# A nanobody against the helical face of a PadR-type protein

The target is a Bacillus protein containing the C-terminal domain of the transcription regulator PadR: MRQWLRTKDPIPETTKDEFMLKTFFISSMDKKKEAADLFAYQLLERTKKVDVLEQKLHALTEEDPSAESLHSAQFGHYLVLTRAIEKEKGYVRWLQKTLKRIDSSMI

The starting binder is a nanobody (VHH): QVQLVESGGGLVQAGGSLRLSCAASGSIADAIMVGWYRQAPGKQRELVAAIILKDYIYYADSVKGRFTLSRDNAKNTVYLQMNSLKPEDTAVYYCNVQDEETYWGQGTQVTVSS

In silico complex, binder last:
């Protein structure tokens, strides 16, 4: 455990998710409405995920107001949770922009 | 900056109906997502219903067939018609609007008595 924690070797990235595969082939969709519906569904799912994560962060900081401190036993949990929130919020922003682009092309 | 004000909450007997309104201080016509969340005491907040863009409509399974989400862009208002209310629907209901930023109302209490 402790030796593994100290290792500085590059951490491999995980595989792409199924939504990114569908996104790669978005031009193969026959109807722009189908693309809009796919992205709207994903936006819904990511929005719910952000809400769940933010409620978890709130609960963590209510239970331990010092969770942001390096000295807190909860600091690792805080870091993982705040990173997850940033990732999901970035995903939401990207989906919102993409939906506006898809919608504007559906004259 | 958009301000959201909810109204229409109150006390109602099970099986009754309420219509919630959310008045926005600015245009919501171009909002990506508009809808309603609810939070019962001691429970996590949940998304109840949402309109994404103009025609993708979501309802939580617990409210499908009983609740209807609509909006009036001319009045910058979002509505939640709640029929066949159950005690389990008791919660504070929050209006939510997403665009480049997320806006929340202060909430309106809905209490459904047995």
């Amino acid at each position: 455990m402790r030796q593994w924690l100290r290792t500085k070797d590059p951490i491999p990235e995980t595989t792409k998710d199924e939504f990114m595969l569908k996104t790669f082939f978005i031009s193969s969709m026959d109807k722009k409405k189908e693309a809009a519906d796919l992205f709207a569904y994903q936006l819904l799912e990511r929005t719910k995920k952000v809400d769940v994560l933010e409620q978890k962060l709130h609960a963590l900081t209510e239970e331990d107001p010092s969770a942001e401190s390096l000295h807190s036993a909860q600091f690792g949990h805080y870091l993982v949770l705040t990173r997850a929130i940033e990732k999901e919020k970035g995903y939401v922003r990207w989906l919102q922009k993409t939906l506006k682009r898809i919608d504007s092309s559906m004259i | 900056q958009v301000q959201l004000v909810e109204s229409g909450g109150g006390l109602v007997q099970a099986g009754g109906s309420l219509r919630l309104s959310c008045a926005a201080s600015g245009s919501i016509a171009d909002a990506i997502m508009v809808g309603w969340y609810r939070q019962a005491p001691g429970k996590q907040r949940e998304l109840v219903a949402a309109i994404i863009l103009k025609d993708y409509i979501y309802y939580a399974d617990s409210v499908k067939g009983r609740f209807t989400l609509s909006r009036d862009n001319a009045k910058n208002t979002v509505y939640l018609q709640m029929n066949s209310l159950k005690p389990e629907d008791t919660a504070v209901y929050y209006c939510n609007v997403q665009d480049e930023e997320t806006y929340w109302g202060q909430g309106t209490q809905v209490t459904v008595s047995s």

The site is helical, with the target's nonpolar Ala40, Leu43, Leu44 and Leu99 set among polar residues that include Asp37, Asp51, Gln96, Lys100 and Asp103. The nanobody meets it with all three complementarity-determining regions (CDRs) and part of its framework. Numbering runs sequentially along each chain and follows no antibody scheme.

All structures and outcomes here come from computation, with nothing measured. Each design is built on, and compared with, the baseline, meaning the best design so far.

## CDR2 and the flanking loops

The first design, Tyr56Ile in CDR2, is predicted to be harmless but no improvement, so tyrosine stays. Its ring lies against target Asp37, Ala40 and Tyr41, whereas isoleucine misses Ala40. Changes elsewhere may balance out: among them, binder Asp30 gains a backbone hydrogen bond to target Lys100, while binder Arg45 loses its salt bridge to target Asp51.

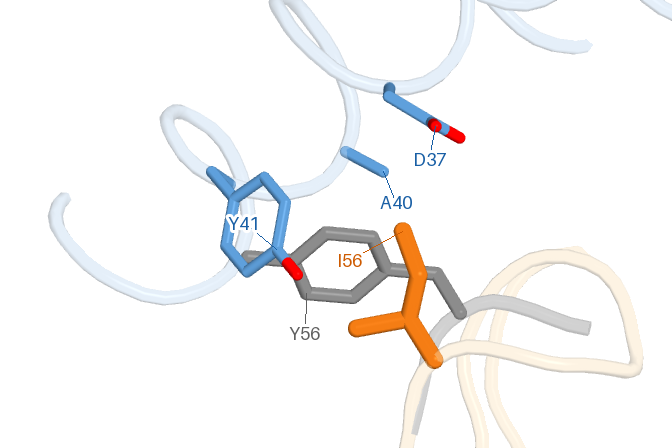
Tyr56Ile, with the old side chain in gray, the new one in orange, and target Asp37, Ala40 and Tyr41 in blue. Here and below, any dashes link polar atoms that lie close in one sampled model; a bond that most other predictions lack is treated as absent in the text.

Ile52Asp, also in CDR2, is expected to reduce affinity. Isoleucine rests on target Ala40, and the mutant cannot be placed reliably on the target. Burying a carboxylate against nonpolar surface probably costs hydration without supplying a partner.

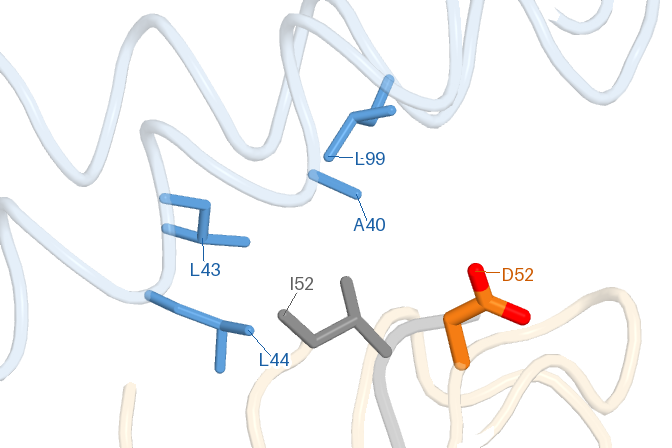
Ile52Asp beside target Ala40, Leu43, Leu44 and Leu99.

A design combining Ile32Tyr, Tyr58Phe and Gln98Thr, one mutation per CDR, is expected to be a much weaker binder. In the baseline, Ile32 touches target Gln96 and Lys100, Tyr58 covers target Leu44, and Gln98 hydrogen-bonds to target Gln96. The mutant's binding mode is uncertain, and this design alone cannot apportion the blame.

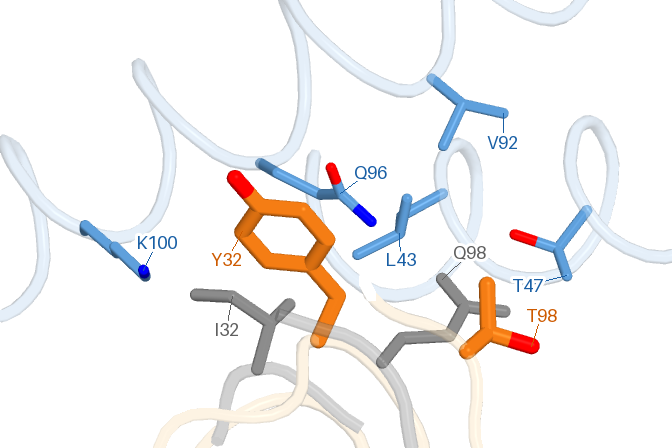
Ile32Tyr and Gln98Thr near target Leu43, Thr47, Val92, Gln96 and Lys100.

Tyr58Phe alone is predicted to be very harmful. Phenylalanine keeps the ring that meets target Leu44, yet no dependable complex emerges. The hydroxyl appears to matter, although the contacts do not show why, and its removal could suffice to explain the preceding result.

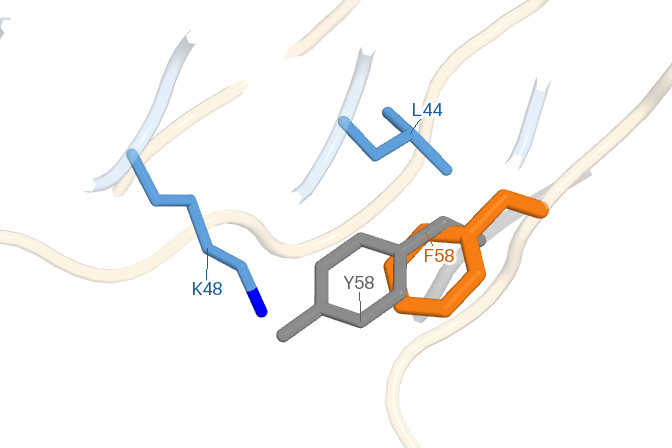
Tyr58Phe with target Leu44 and Lys48.

## CDR1 and CDR3

Ile32Asn in CDR1 is expected to reduce affinity sharply. Isoleucine's packing against target Gln96 and Lys100 gives way to an unresolved arrangement. An amide may be a poor substitute for a side chain that branches close to the backbone.

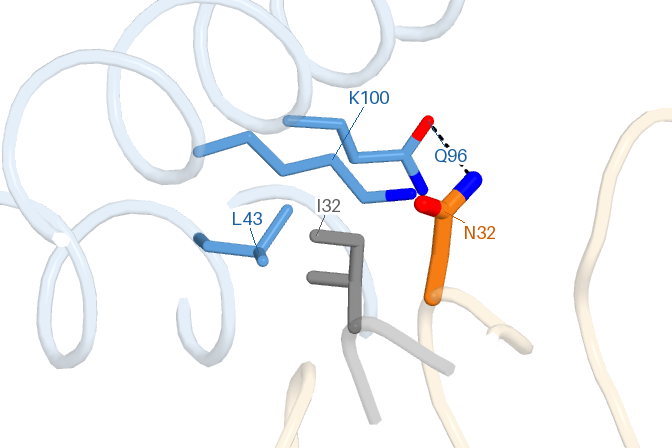
Ile32Asn with target Leu43, Gln96 and Lys100.

Next door, Met33Phe is expected to enhance affinity and enters the baseline. Methionine only grazes target Leu44 and Thr47, phenylalanine grazes just Thr47, and the salt bridge from binder Arg45 to target Asp51 disappears. These contacts do not explain the gain, though the rigid ring might help support the loops.

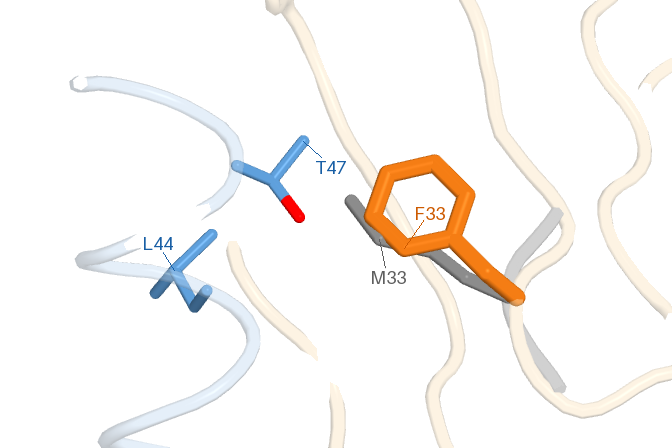
Met33Phe near target Leu44 and Thr47.

Gln98Arg in CDR3 is predicted to be helpful and is also kept. Glutamine's hydrogen bond to target Gln96 is exchanged for a salt bridge with target Asp51. Arginine's reach and positive charge plausibly suit a carboxylate that has lost its framework salt bridge.

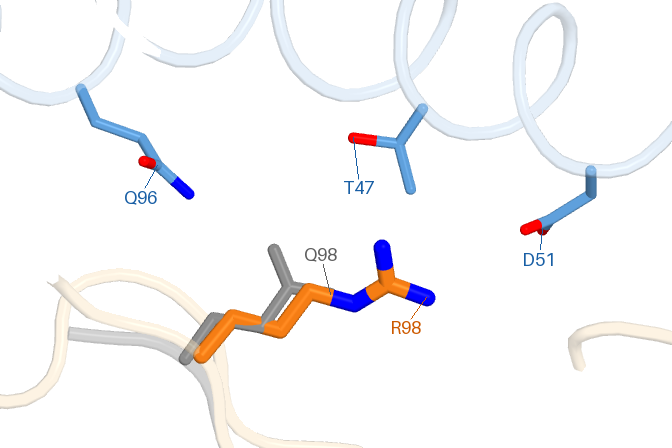
Gln98Arg with target Thr47, Asp51 and Gln96.

## Charged and polar contacts across the loops

Together, Asp55Gln, Tyr56Ile and Arg98Tyr are expected to reduce affinity greatly. In the baseline, Asp55 of CDR2 pairs with target Lys33, despite lying near the like charge of target Asp37, and Arg98 pairs with target Asp51. The mutant has no trustworthy placement. Since Tyr56Ile is tolerated in the starting design, the two charge removals are the likelier causes.

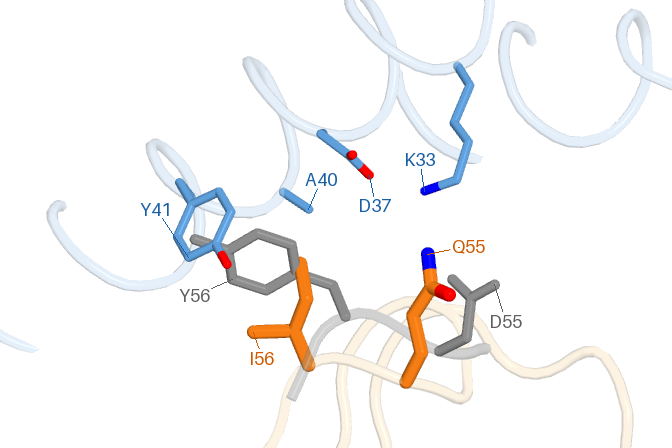
Tyr56Ile and Asp55Gln beside target Lys33, Asp37, Ala40 and Tyr41.

The design with Leu53Thr, Asp55Glu and Arg98Phe is expected to be a far weaker binder. It shortens the CDR2 residue touching target Asp103, lengthens the acid paired with target Lys33, and removes the cation facing target Asp51. Its geometry is uncertain, and any of these changes could contribute.

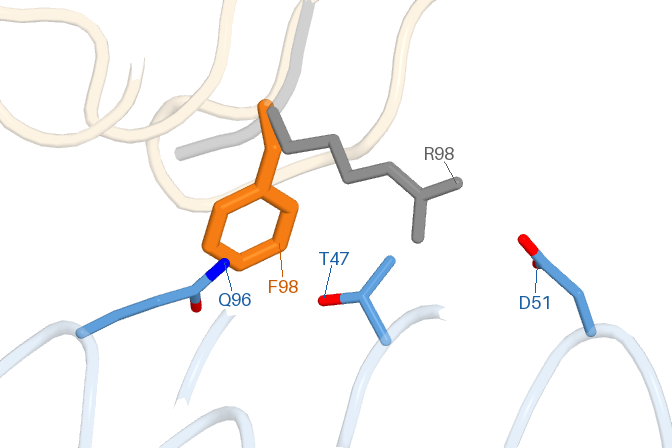
Arg98Phe, with the variant laid onto the earlier design's pose, near target Thr47, Asp51 and Gln96.

Asp30Gln in CDR1 is expected to leave affinity about the same and is not adopted. Both side chains merely brush target Lys100, which suggests that a charge here adds little.

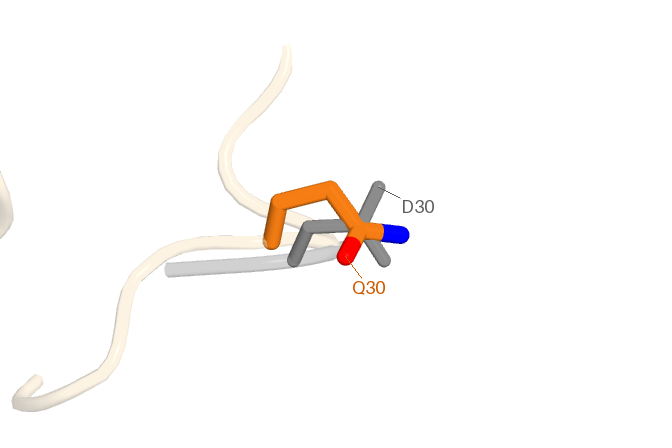
Asp30Gln, with no target residue close enough to draw.

Arg98His is predicted to be harmful. Histidine hydrogen-bonds to target Gln96, as the original glutamine does, and gives up the bridge to target Asp51. Shorter than arginine and mostly neutral, it probably lacks both the reach and the charge for that pairing.

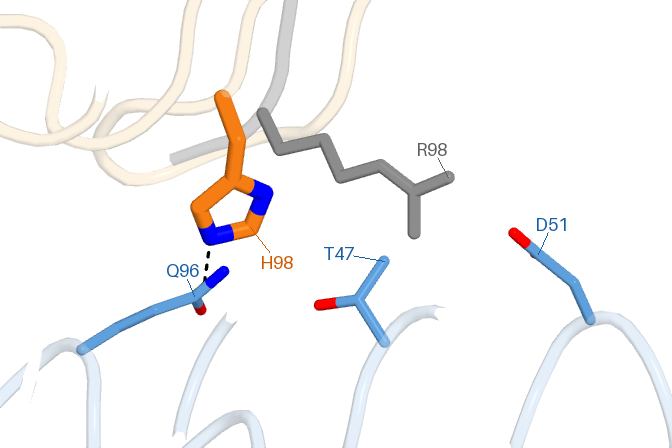
Arg98His with target Thr47, Asp51 and Gln96.

Combining Ile32Thr, Ile52Phe and Asp99Asn is expected to reduce affinity severely. The baseline sets Ile32 against target Gln96 and Lys100, Ile52 against target Ala40 and Leu44, and Asp99 of CDR3 in a salt bridge with target Lys100. The new contacts cannot be assigned with confidence. Crowding by the ring and loss of the charge are both plausible, but no mutation is isolated.

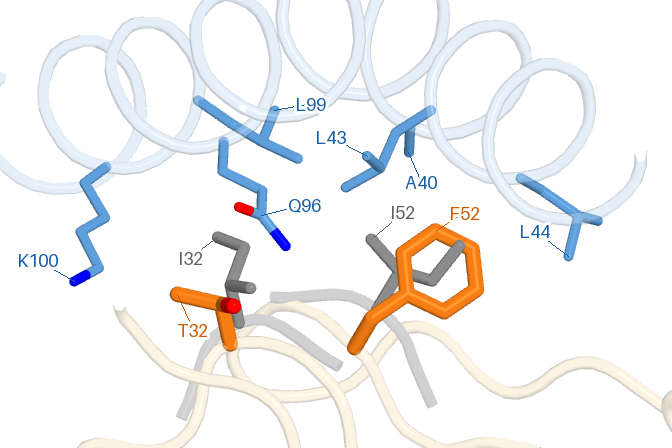
Ile52Phe and Ile32Thr among target Ala40, Leu43, Leu44, Gln96, Leu99 and Lys100.

## Along the CDR2 contact surface

Lys54Arg is predicted to be neutral, and the baseline is unchanged. Either cation forms a salt bridge with target Asp103, so the shape of the charged group seems unimportant.

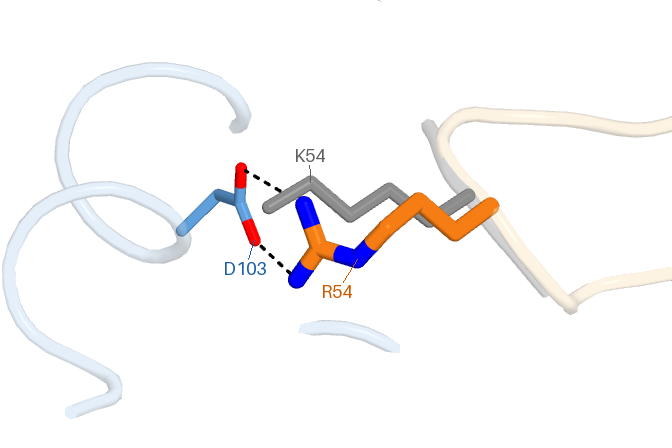
Lys54Arg facing target Asp103.

Tyr56Phe is predicted to be harmless, with no gain to carry forward. Both rings contact target Asp37, Ala40 and Tyr41. This hydroxyl appears dispensable, unlike that of binder Tyr58, showing how much the same mutation depends on its surroundings.

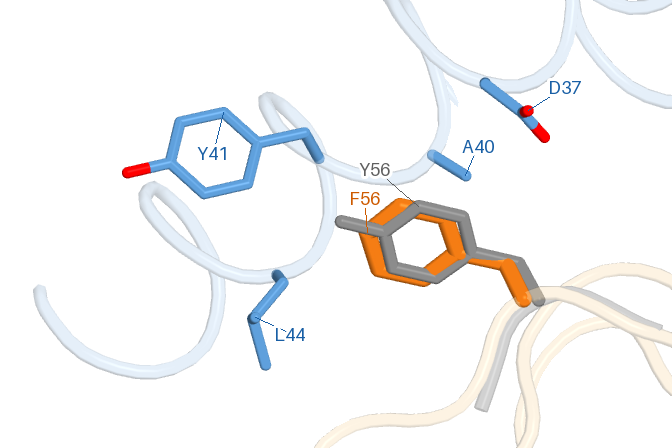
Tyr56Phe against target Asp37, Ala40, Tyr41 and Leu44.

The design carrying Ile32Thr, Leu53Tyr and Lys54Arg is expected to be a stronger binder and becomes the baseline. Thr32 loses isoleucine's contact with target Lys100 but adds a hydrogen bond to its packing against target Gln96. Where Leu53 touches only target Asp103, Tyr53 spreads across target Leu99, Lys100 and Asp103 and hydrogen-bonds to the last. Arg54 keeps the bridge to that same aspartate.

Elsewhere, binder Ile52, Tyr58 and Arg98 gain contacts with target Leu43, Lys48 and Thr47, respectively. Broader packing and new hydrogen bonds probably underlie the gain, but the credit belongs to the combination.

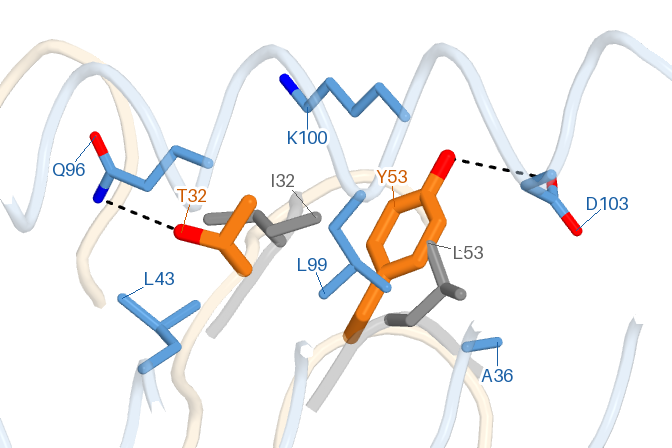
Leu53Tyr and Ile32Thr with target residues including Gln96, Leu99, Lys100 and Asp103.

Tyr58Gln is predicted to be very harmful. Tyrosine now spans target Leu44 and Lys48, while glutamine reaches only Leu44. Since neither a bare ring nor a flexible polar group replaces it, the position seems to need the whole phenol.

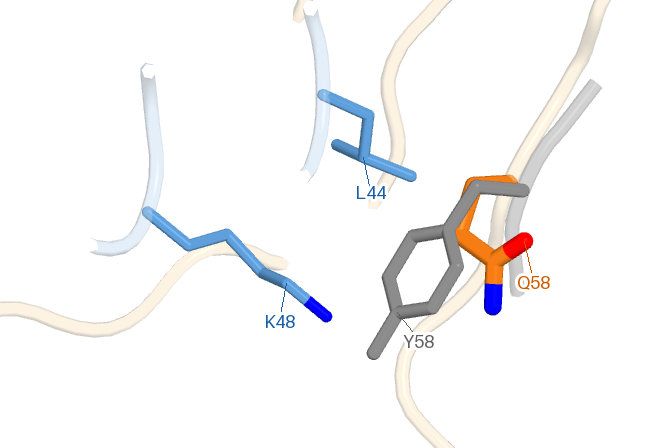
Tyr58Gln with target Leu44 and Lys48.

Tyr56Arg is expected to reduce affinity. Arginine gains a salt bridge with target Asp37 and a contact with target Ala36, but leaves target Tyr41 and approaches the positive target Lys33. Binder Asp55 loses both its bridge to Lys33 and its unfavorable proximity to Asp37. The new ion pair apparently does not repay the disruption around it.

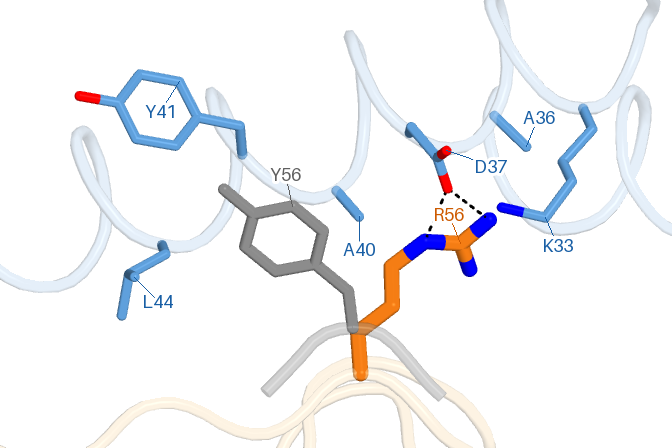
Tyr56Arg among target Lys33, Ala36, Asp37, Ala40, Tyr41 and Leu44.

Tyr53Trp is expected to leave affinity essentially unchanged, so tyrosine remains. Tryptophan covers the same target Leu99, Lys100 and Asp103 without the hydrogen bond. Either that bond contributes little or the larger ring makes up for it.

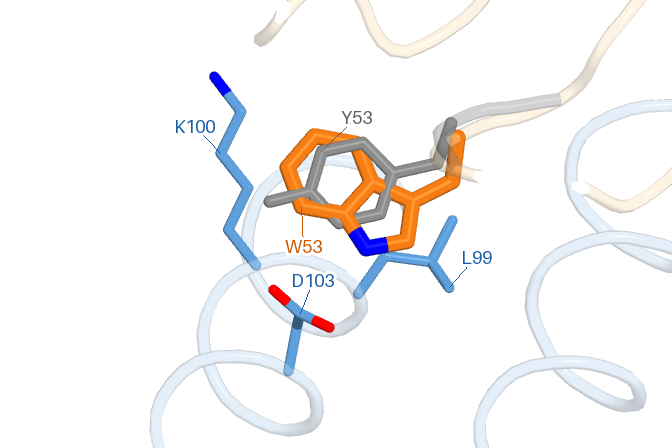
Tyr53Trp over target Leu99, Lys100 and Asp103.

## The whole interface

The best design carries Ile32Thr, Met33Phe, Leu53Tyr, Lys54Arg and Gln98Arg: QVQLVESGGGLVQAGGSLRLSCAASGSIADATFVGWYRQAPGKQRELVAAIIYRDYIYYADSVKGRFTLSRDNAKNTVYLQMNSLKPEDTAVYYCNVRDEETYWGQGTQVTVSS

It is expected to be a much stronger binder than the starting nanobody, and its interface is modelled with confidence. The framework supports the loops: Tyr37 hydrogen-bonds to target Asp51, while Gln44 and Arg45 meet target Gln55.

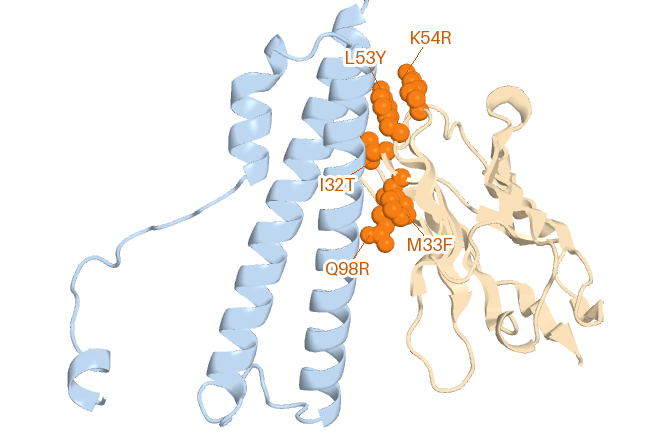
The final complex, with the target in pale blue, the binder in pale orange, and side chains that differ from the start as orange spheres.

The predictions favor a binder that covers target Ala40, Leu43 and Leu44 with isoleucine at 52 and tyrosine at 58, and surrounds that patch with complementary charges. The clearest case is Arg98 opposite target Asp51. The best design also keeps a cation at 54 for target Asp103, and aspartates at 55 and 99 for target Lys33 and Lys100, although those acids are never tested singly.

Phenylalanine is favored at binder position 33, as is the combination of threonine at 32, a large aromatic at 53 and arginine at 54. Position 56 accepts tyrosine, phenylalanine or isoleucine, and position 30 tolerates losing its charge. The predictions argue against aspartate at 52, asparagine at 32, arginine at 56, and replacing either Tyr58 or Arg98.